The target was the Clp R domain of the chaperone protein ClpB from Chlamydia trachomatis serovar D.

Target sequence: MEKFSDAVSEALEKAFELAKNSKHSYVTENHLLKSLLQNPGSLFCLVIKDVHGNLGLLTSAVDDALRREPTVVEGTAVASPSPSLQQLLLNAHQEARSMGDEYLSGDHLLLAFWRSTKEPFASWRKTVKTTSEALKELITKLRQG

Starting nanobody (VHH) binder, numbered sequentially along the chain: EVQLVESGGGLVQPGGSLRLSCAASGFTFELYAMGWFRQAPGQEREFVALINQFIGLTDYEDSAKGRFTISRDNAKNTVYLQMNSLKPEDTGVYFCAASRKGGREVSDYQYWGQGTQVTVSS

All structures and binding effects described here were inferred by computation rather than observed in experiments.

## Trial 1: p.Leu50Phe

Binder Leu50, in CDR2, rested against target Met1. Against the target, the p.Leu50Phe variant was predicted to perform worse than the starting design, which remained the template, the best design so far. Phenylalanine still reached Met1, but binder Glu30 lost target Val78 and binder Phe54 lost target Leu89. The larger ring may have shifted how the loops sat.

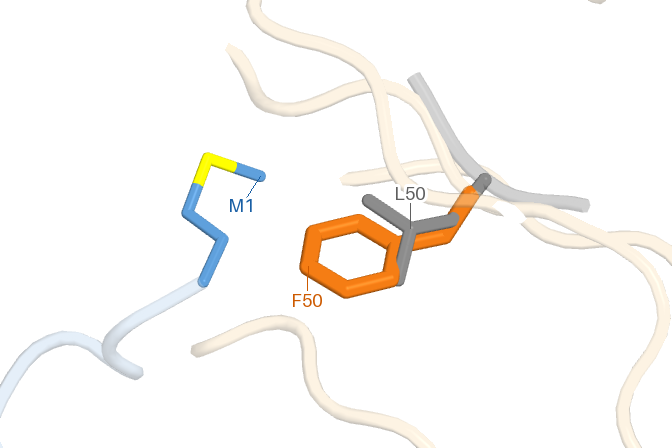
The p.Leu50Phe mutation beside target Met1, with the old side chain in gray, the new one in orange and the target in blue. Throughout, dashed lines are the polar contacts of just the one model drawn; the text counts only contacts that most of the models share.

## Trial 2: p.Gly102Asp

Binder Gly102, in CDR3, only grazed target Lys3. Compared with the template, p.Gly102Asp was predicted to be far worse. No reliable bound arrangement emerged, so contacts could not explain the result. The loop may have needed glycine's small size or backbone freedom.

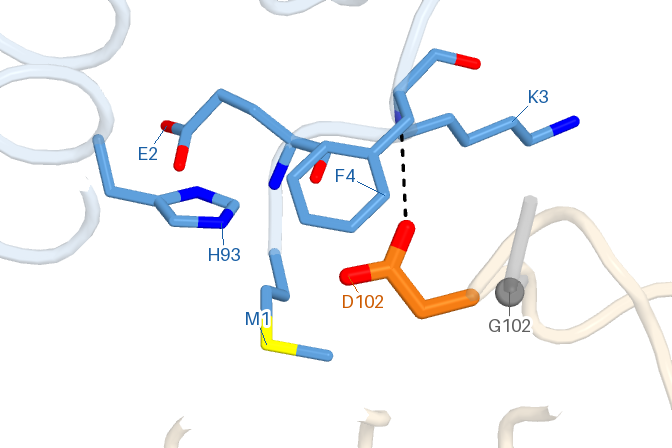
The p.Gly102Asp mutation with target Met1, Glu2, Lys3, Phe4 and His93.

## Trial 3: p.Lys101Arg

In CDR3, binder Lys101 lay against target Phe4, shared a backbone-to-backbone hydrogen bond with it, and formed a salt bridge with target Asp6. As modelled, p.Lys101Arg was a slight gain for binding, and the variant became the template. Arginine preserved the positive charge and the same interactions, leaving the small advantage unexplained.

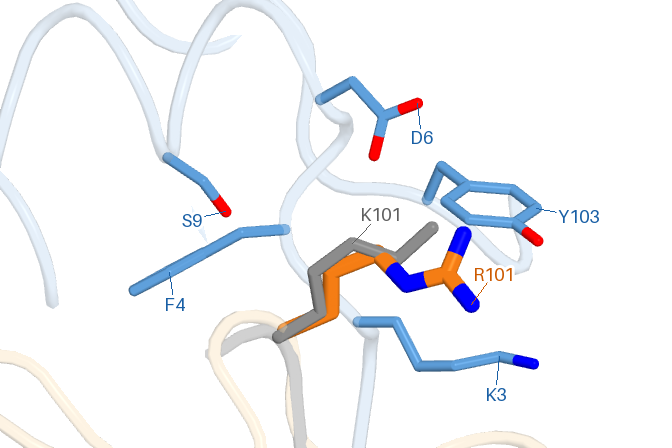
The p.Lys101Arg mutation among target Lys3, Phe4, Asp6, Ser9 and Tyr103.

## Trial 4: p.Leu31Trp

Binder Leu31, in CDR1, touched Glu13 and Phe16 on a target helix. The bottom line on p.Leu31Trp was poorer predicted binding than the template. Tryptophan kept Glu13 but traded Phe16 for target Glu17. Binder Thr28 also lost Phe16, while binder Phe54 lost target Leu89 and its backbone hydrogen bond to target Gln86. The indole was probably too bulky to fit without displacing its neighbors.

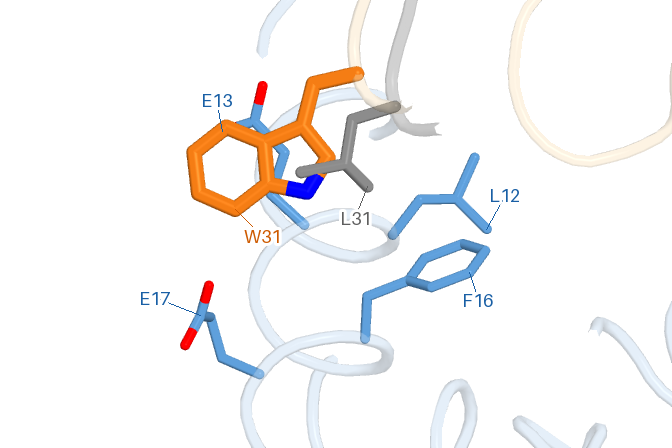
The p.Leu31Trp mutation with target Leu12, Glu13, Phe16 and Glu17.

## Trial 5: p.Phe54Thr

Binder Phe54, in CDR2, nestled among target Leu12, Pro81 and Leu89, its backbone hydrogen-bonded to target Gln86. With p.Phe54Thr, the binder was expected to hold far more loosely than the template. Threonine gave up all these interactions and touched only target Phe16. Its short, polar side chain apparently could not fill the hydrophobic space left by the ring.

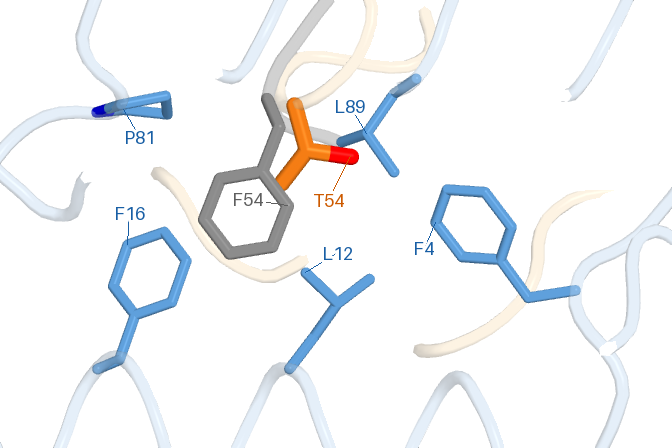
The p.Phe54Thr mutation among target Phe4, Leu12, Phe16, Pro81 and Leu89.

## Trial 6: p.Gln53Ile

Binder Gln53, in CDR2, leaned on target Phe4. The p.Gln53Ile variant was predicted to perform far worse against the target than the template did. Isoleucine still met Phe4, but binder Phe54 lost its backbone hydrogen bond to target Gln86, and binder Leu57 lost target His93. Branching close to the backbone may have distorted the loop, a cost that new contacts elsewhere did not offset.

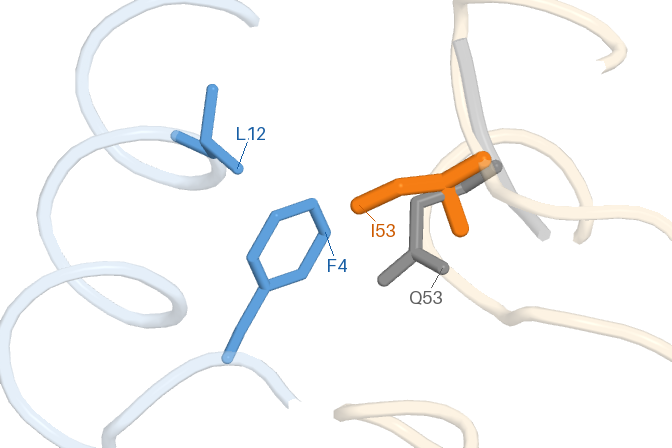
The p.Gln53Ile mutation beside target Phe4 and Leu12.

## Trial 7: p.Phe54Ser

This mutation removed the binder's Phe54 ring from among target Leu12, Pro81 and Leu89. Set against the template, p.Phe54Ser came out far worse in the prediction. Like threonine, serine reached only target Phe16, and the backbone bond to target Gln86 disappeared. Together, the two substitutions suggested that this site needed a large nonpolar side chain.

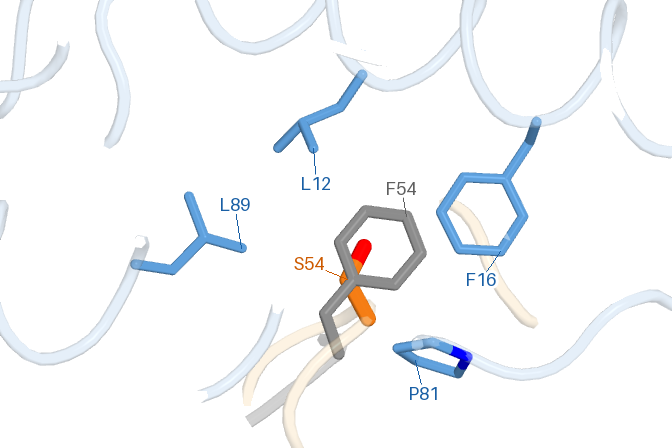
The p.Phe54Ser mutation with target Leu12, Phe16, Pro81 and Leu89.

## Trial 8: p.Asn52Leu

Binder Asn52, in CDR2, contacted target Met1. In the model, p.Asn52Leu was a loss for binding relative to the template. Leucine touched both Met1 and target His93, but binder Leu50 lost its own contact with Met1. The added hydrophobic bulk seemed to rearrange the packing around the methionine without improving it.

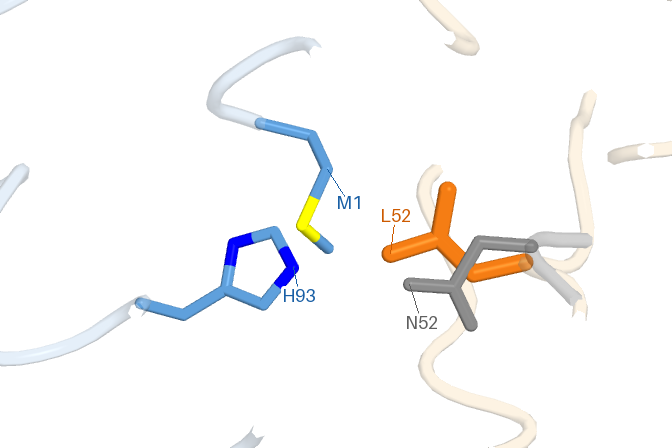
The p.Asn52Leu mutation beside target Met1 and His93.

## Trial 9: p.Ile55Gln

Binder Ile55, in CDR2, sat against Leu89 and Leu90 on a target helix. The upshot of p.Ile55Gln was much poorer computed binding than the template. Glutamine kept Leu89 and hydrogen-bonded to target His93, but lost Leu90, and binder Arg101 lost its salt bridge to target Asp6. The new hydrogen bond probably could not repay the cost of placing an amide against leucines.

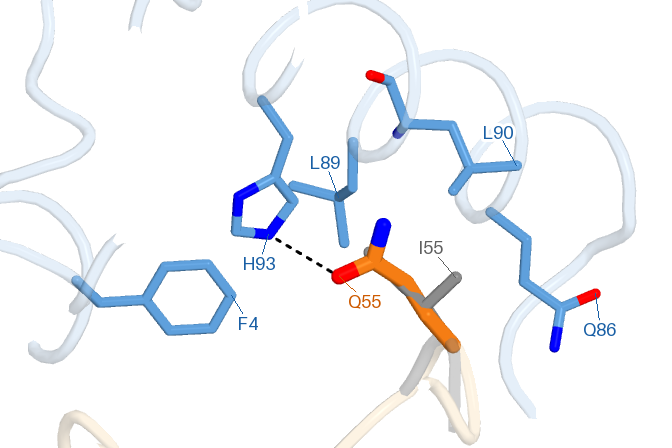
The p.Ile55Gln mutation among target Phe4, Gln86, Leu89, Leu90 and His93.

## Trial 10: p.Leu57Ile

Binder Leu57, in CDR2, spanned target Met1, Leu90 and His93. The p.Leu57Ile binder was predicted to be looser than the template. Isoleucine retained only Met1, and binder Leu50 and Asn52 both lost touch with that residue. Since leucine and isoleucine are equal in size and similarly hydrophobic, shape was the likely cause.

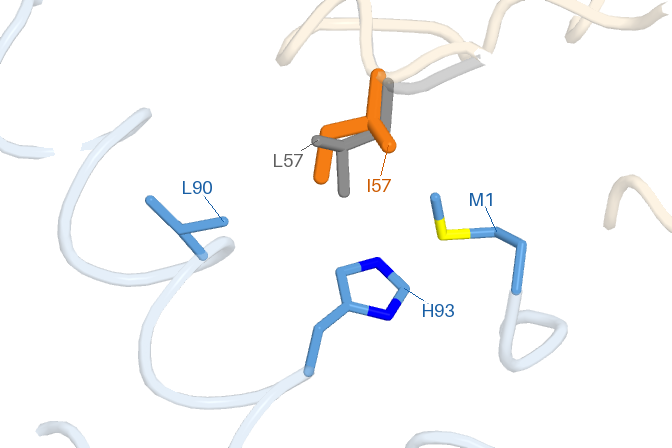
The p.Leu57Ile mutation with target Met1, Leu90 and His93.

## Trial 11: p.Asp108Tyr

Binder Asp108, in CDR3, lay against target Lys3 and formed a salt bridge with it. Against the target, the p.Asp108Tyr variant was computed to perform far worse than the template. It could not be placed on the target with confidence, leaving no new contacts to interpret. Losing the negative charge, adding a bulky ring, or both could have been responsible.

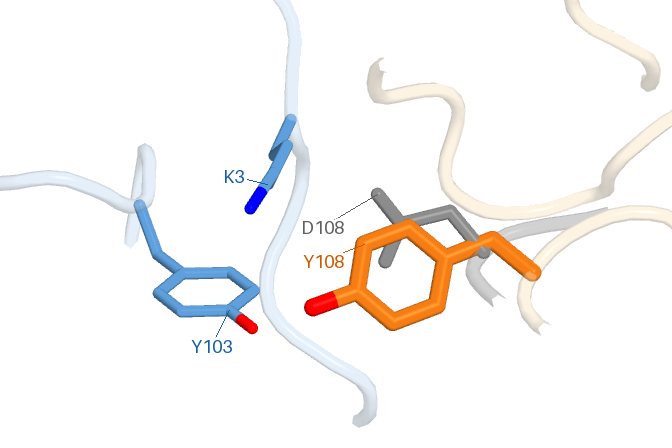
The p.Asp108Tyr mutation beside target Lys3 and Tyr103.

## Trial 12: p.Gln53Thr

Here threonine replaced binder Gln53, the CDR2 residue resting on target Phe4. Relative to the template, p.Gln53Thr was predicted to be far worse. Threonine made no lasting contact with the target, and binder Phe54 lost target Leu12 and its backbone bond to target Gln86. Threonine and isoleucine are both beta-branched and both cost that bond, suggesting that this shape disturbed the placement of Phe54.

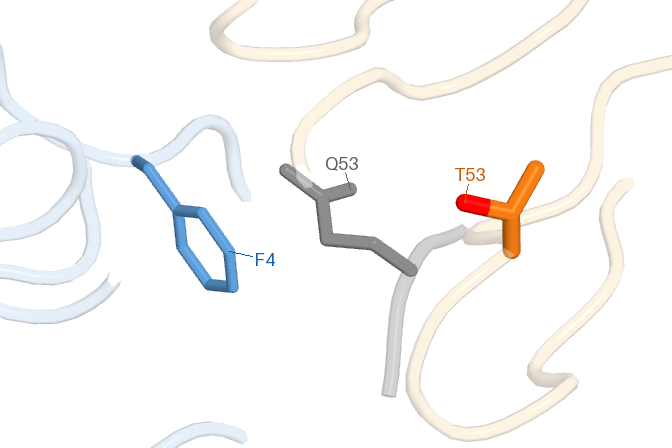
The p.Gln53Thr mutation beside target Phe4.

## Trial 13: p.Ile55Asn

Asparagine took the place of binder Ile55, which had covered target Leu89 and Leu90. Judged by the prediction, p.Ile55Asn was a large loss for binding against the template. No trustworthy complex was available to show why, but the result agreed with the glutamine trial: this nonpolar patch appeared to tolerate amides poorly.

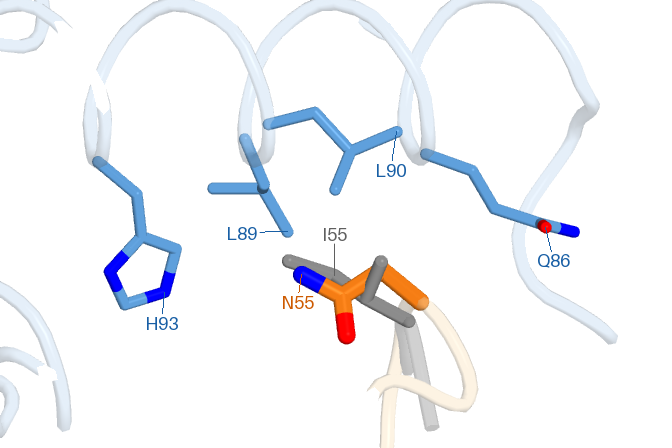
The p.Ile55Asn mutation with target Gln86, Leu89, Leu90 and His93.

## Trial 14: p.Gly103Asp

Binder Gly103, in CDR3, made only glancing contact with target Lys3. The net result of p.Gly103Asp was much poorer predicted binding than the template. Aspartate formed a salt bridge with Lys3 but also approached the negatively charged target Glu102, and binder Arg101 lost its packing and backbone hydrogen bond with target Phe4. Repulsion and a displaced loop probably outweighed the new ion pair.

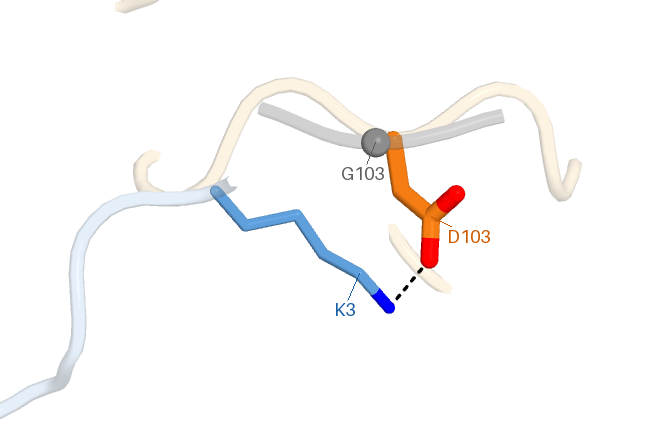
The p.Gly103Asp mutation beside target Lys3.

## Trial 15: p.Gly102Glu

Glutamate replaced binder Gly102, which had just brushed target Lys3. With p.Gly102Glu, the binder was expected to be far looser than the template. Glutamate reached target Phe4 and hydrogen-bonded to target His93, while binder Arg101 no longer rested on Phe4. Both acidic replacements thus fared badly here, though charge, bulk and lost flexibility could not be separated as causes.

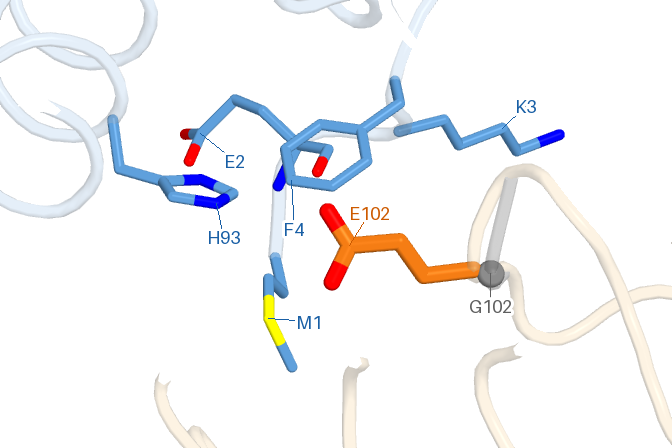
The p.Gly102Glu mutation among target Met1, Glu2, Lys3, Phe4 and His93.

## Trial 16: p.Glu30Leu

Binder Glu30, in CDR1, scarcely reached target Phe16 and Val78. The p.Glu30Leu variant was predicted to perform better than the template and replaced it, carrying Arg101 along. Leucine settled against target Phe16 and Pro81, and binder Asn52 gained a hydrogen bond to target His93. A nonpolar side chain likely suited the phenylalanine and proline rings better than a carboxylate, which is costly to remove from water.

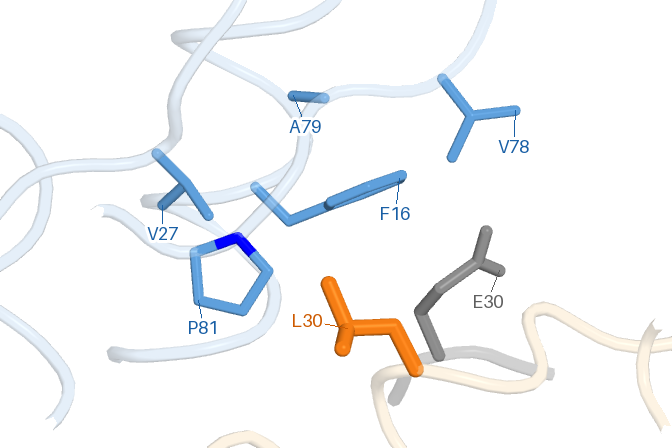
The p.Glu30Leu mutation with target Phe16, Val27, Val78, Ala79 and Pro81.

## Trial 17: p.Arg101Ser

In the new template, binder Arg101 made the backbone-to-backbone hydrogen bond with target Phe4 and the salt bridge with target Asp6. As modelled, p.Arg101Ser was a slight gain for binding, and it was kept. Serine retained the backbone bond and gave up the salt bridge. The contacts did not explain the gain, but they suggested that the backbone bond, common to lysine, arginine and serine, mattered more than the charge.

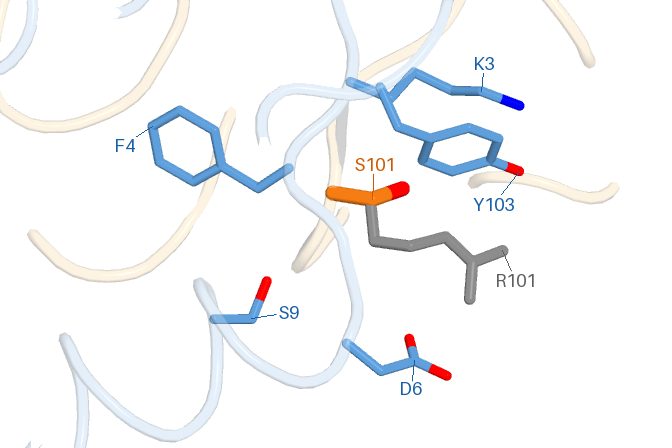
The p.Arg101Ser mutation among target Lys3, Phe4, Asp6, Ser9 and Tyr103.

## The resulting design

The best design differed from the start by p.Glu30Leu and p.Lys101Ser, the latter reached by way of arginine. It was predicted to bind far better than the starting nanobody, and its interface was modelled with confidence.

Final sequence: EVQLVESGGGLVQPGGSLRLSCAASGFTFLLYAMGWFRQAPGQEREFVALINQFIGLTDYEDSAKGRFTISRDNAKNTVYLQMNSLKPEDTGVYFCAASRSGGREVSDYQYWGQGTQVTVSS

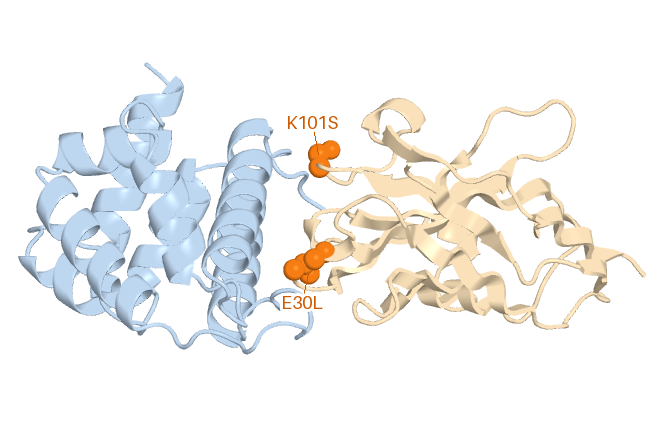
The whole final complex, with the target in pale blue, the binder in pale orange and the side chains that differ from the start as orange spheres.

## What the predictions favored

The predictions favored a closely fitted hydrophobic core in CDR2. Binder Phe54 supplied a large ring against target Leu12, Pro81, Leu85 and Leu89, with its backbone bonded to target Gln86. Nonpolar binder Ile55 covered target Leu89 and Leu90, and binder Leu57 had the shape to span target Met1, Leu90 and His93. Around them, the preferred binder residues were Leu50 on target Met1, Asn52 hydrogen-bonded to target His93, and Gln53 on target Phe4.

In CDR1, the models favored medium-sized hydrophobic side chains, with binder Leu30 on target Phe16 and Pro81 and binder Leu31 against target Glu13. In CDR3, they favored a backbone bond from binder position 101 to target Phe4, for which serine sufficed, glycines at binder positions 102 and 103, and the acidic binder Asp108 opposite target Lys3. Binder Thr28 touched target Phe16, and binder Arg100 engaged target Ser9 and Glu13, but neither position was varied.

The binder changes to avoid, by these predictions, were polar residues at 54 and 55, beta-branching at 53 and 57, leucine at 52, bulky aromatics at 31, 50 and 108, and acids at 102 and 103. A new hydrogen bond or salt bridge did not rescue variants that also disturbed existing contacts. The clearest predicted gain came from giving a weakly engaged position a side chain that matched the nonpolar surface facing it.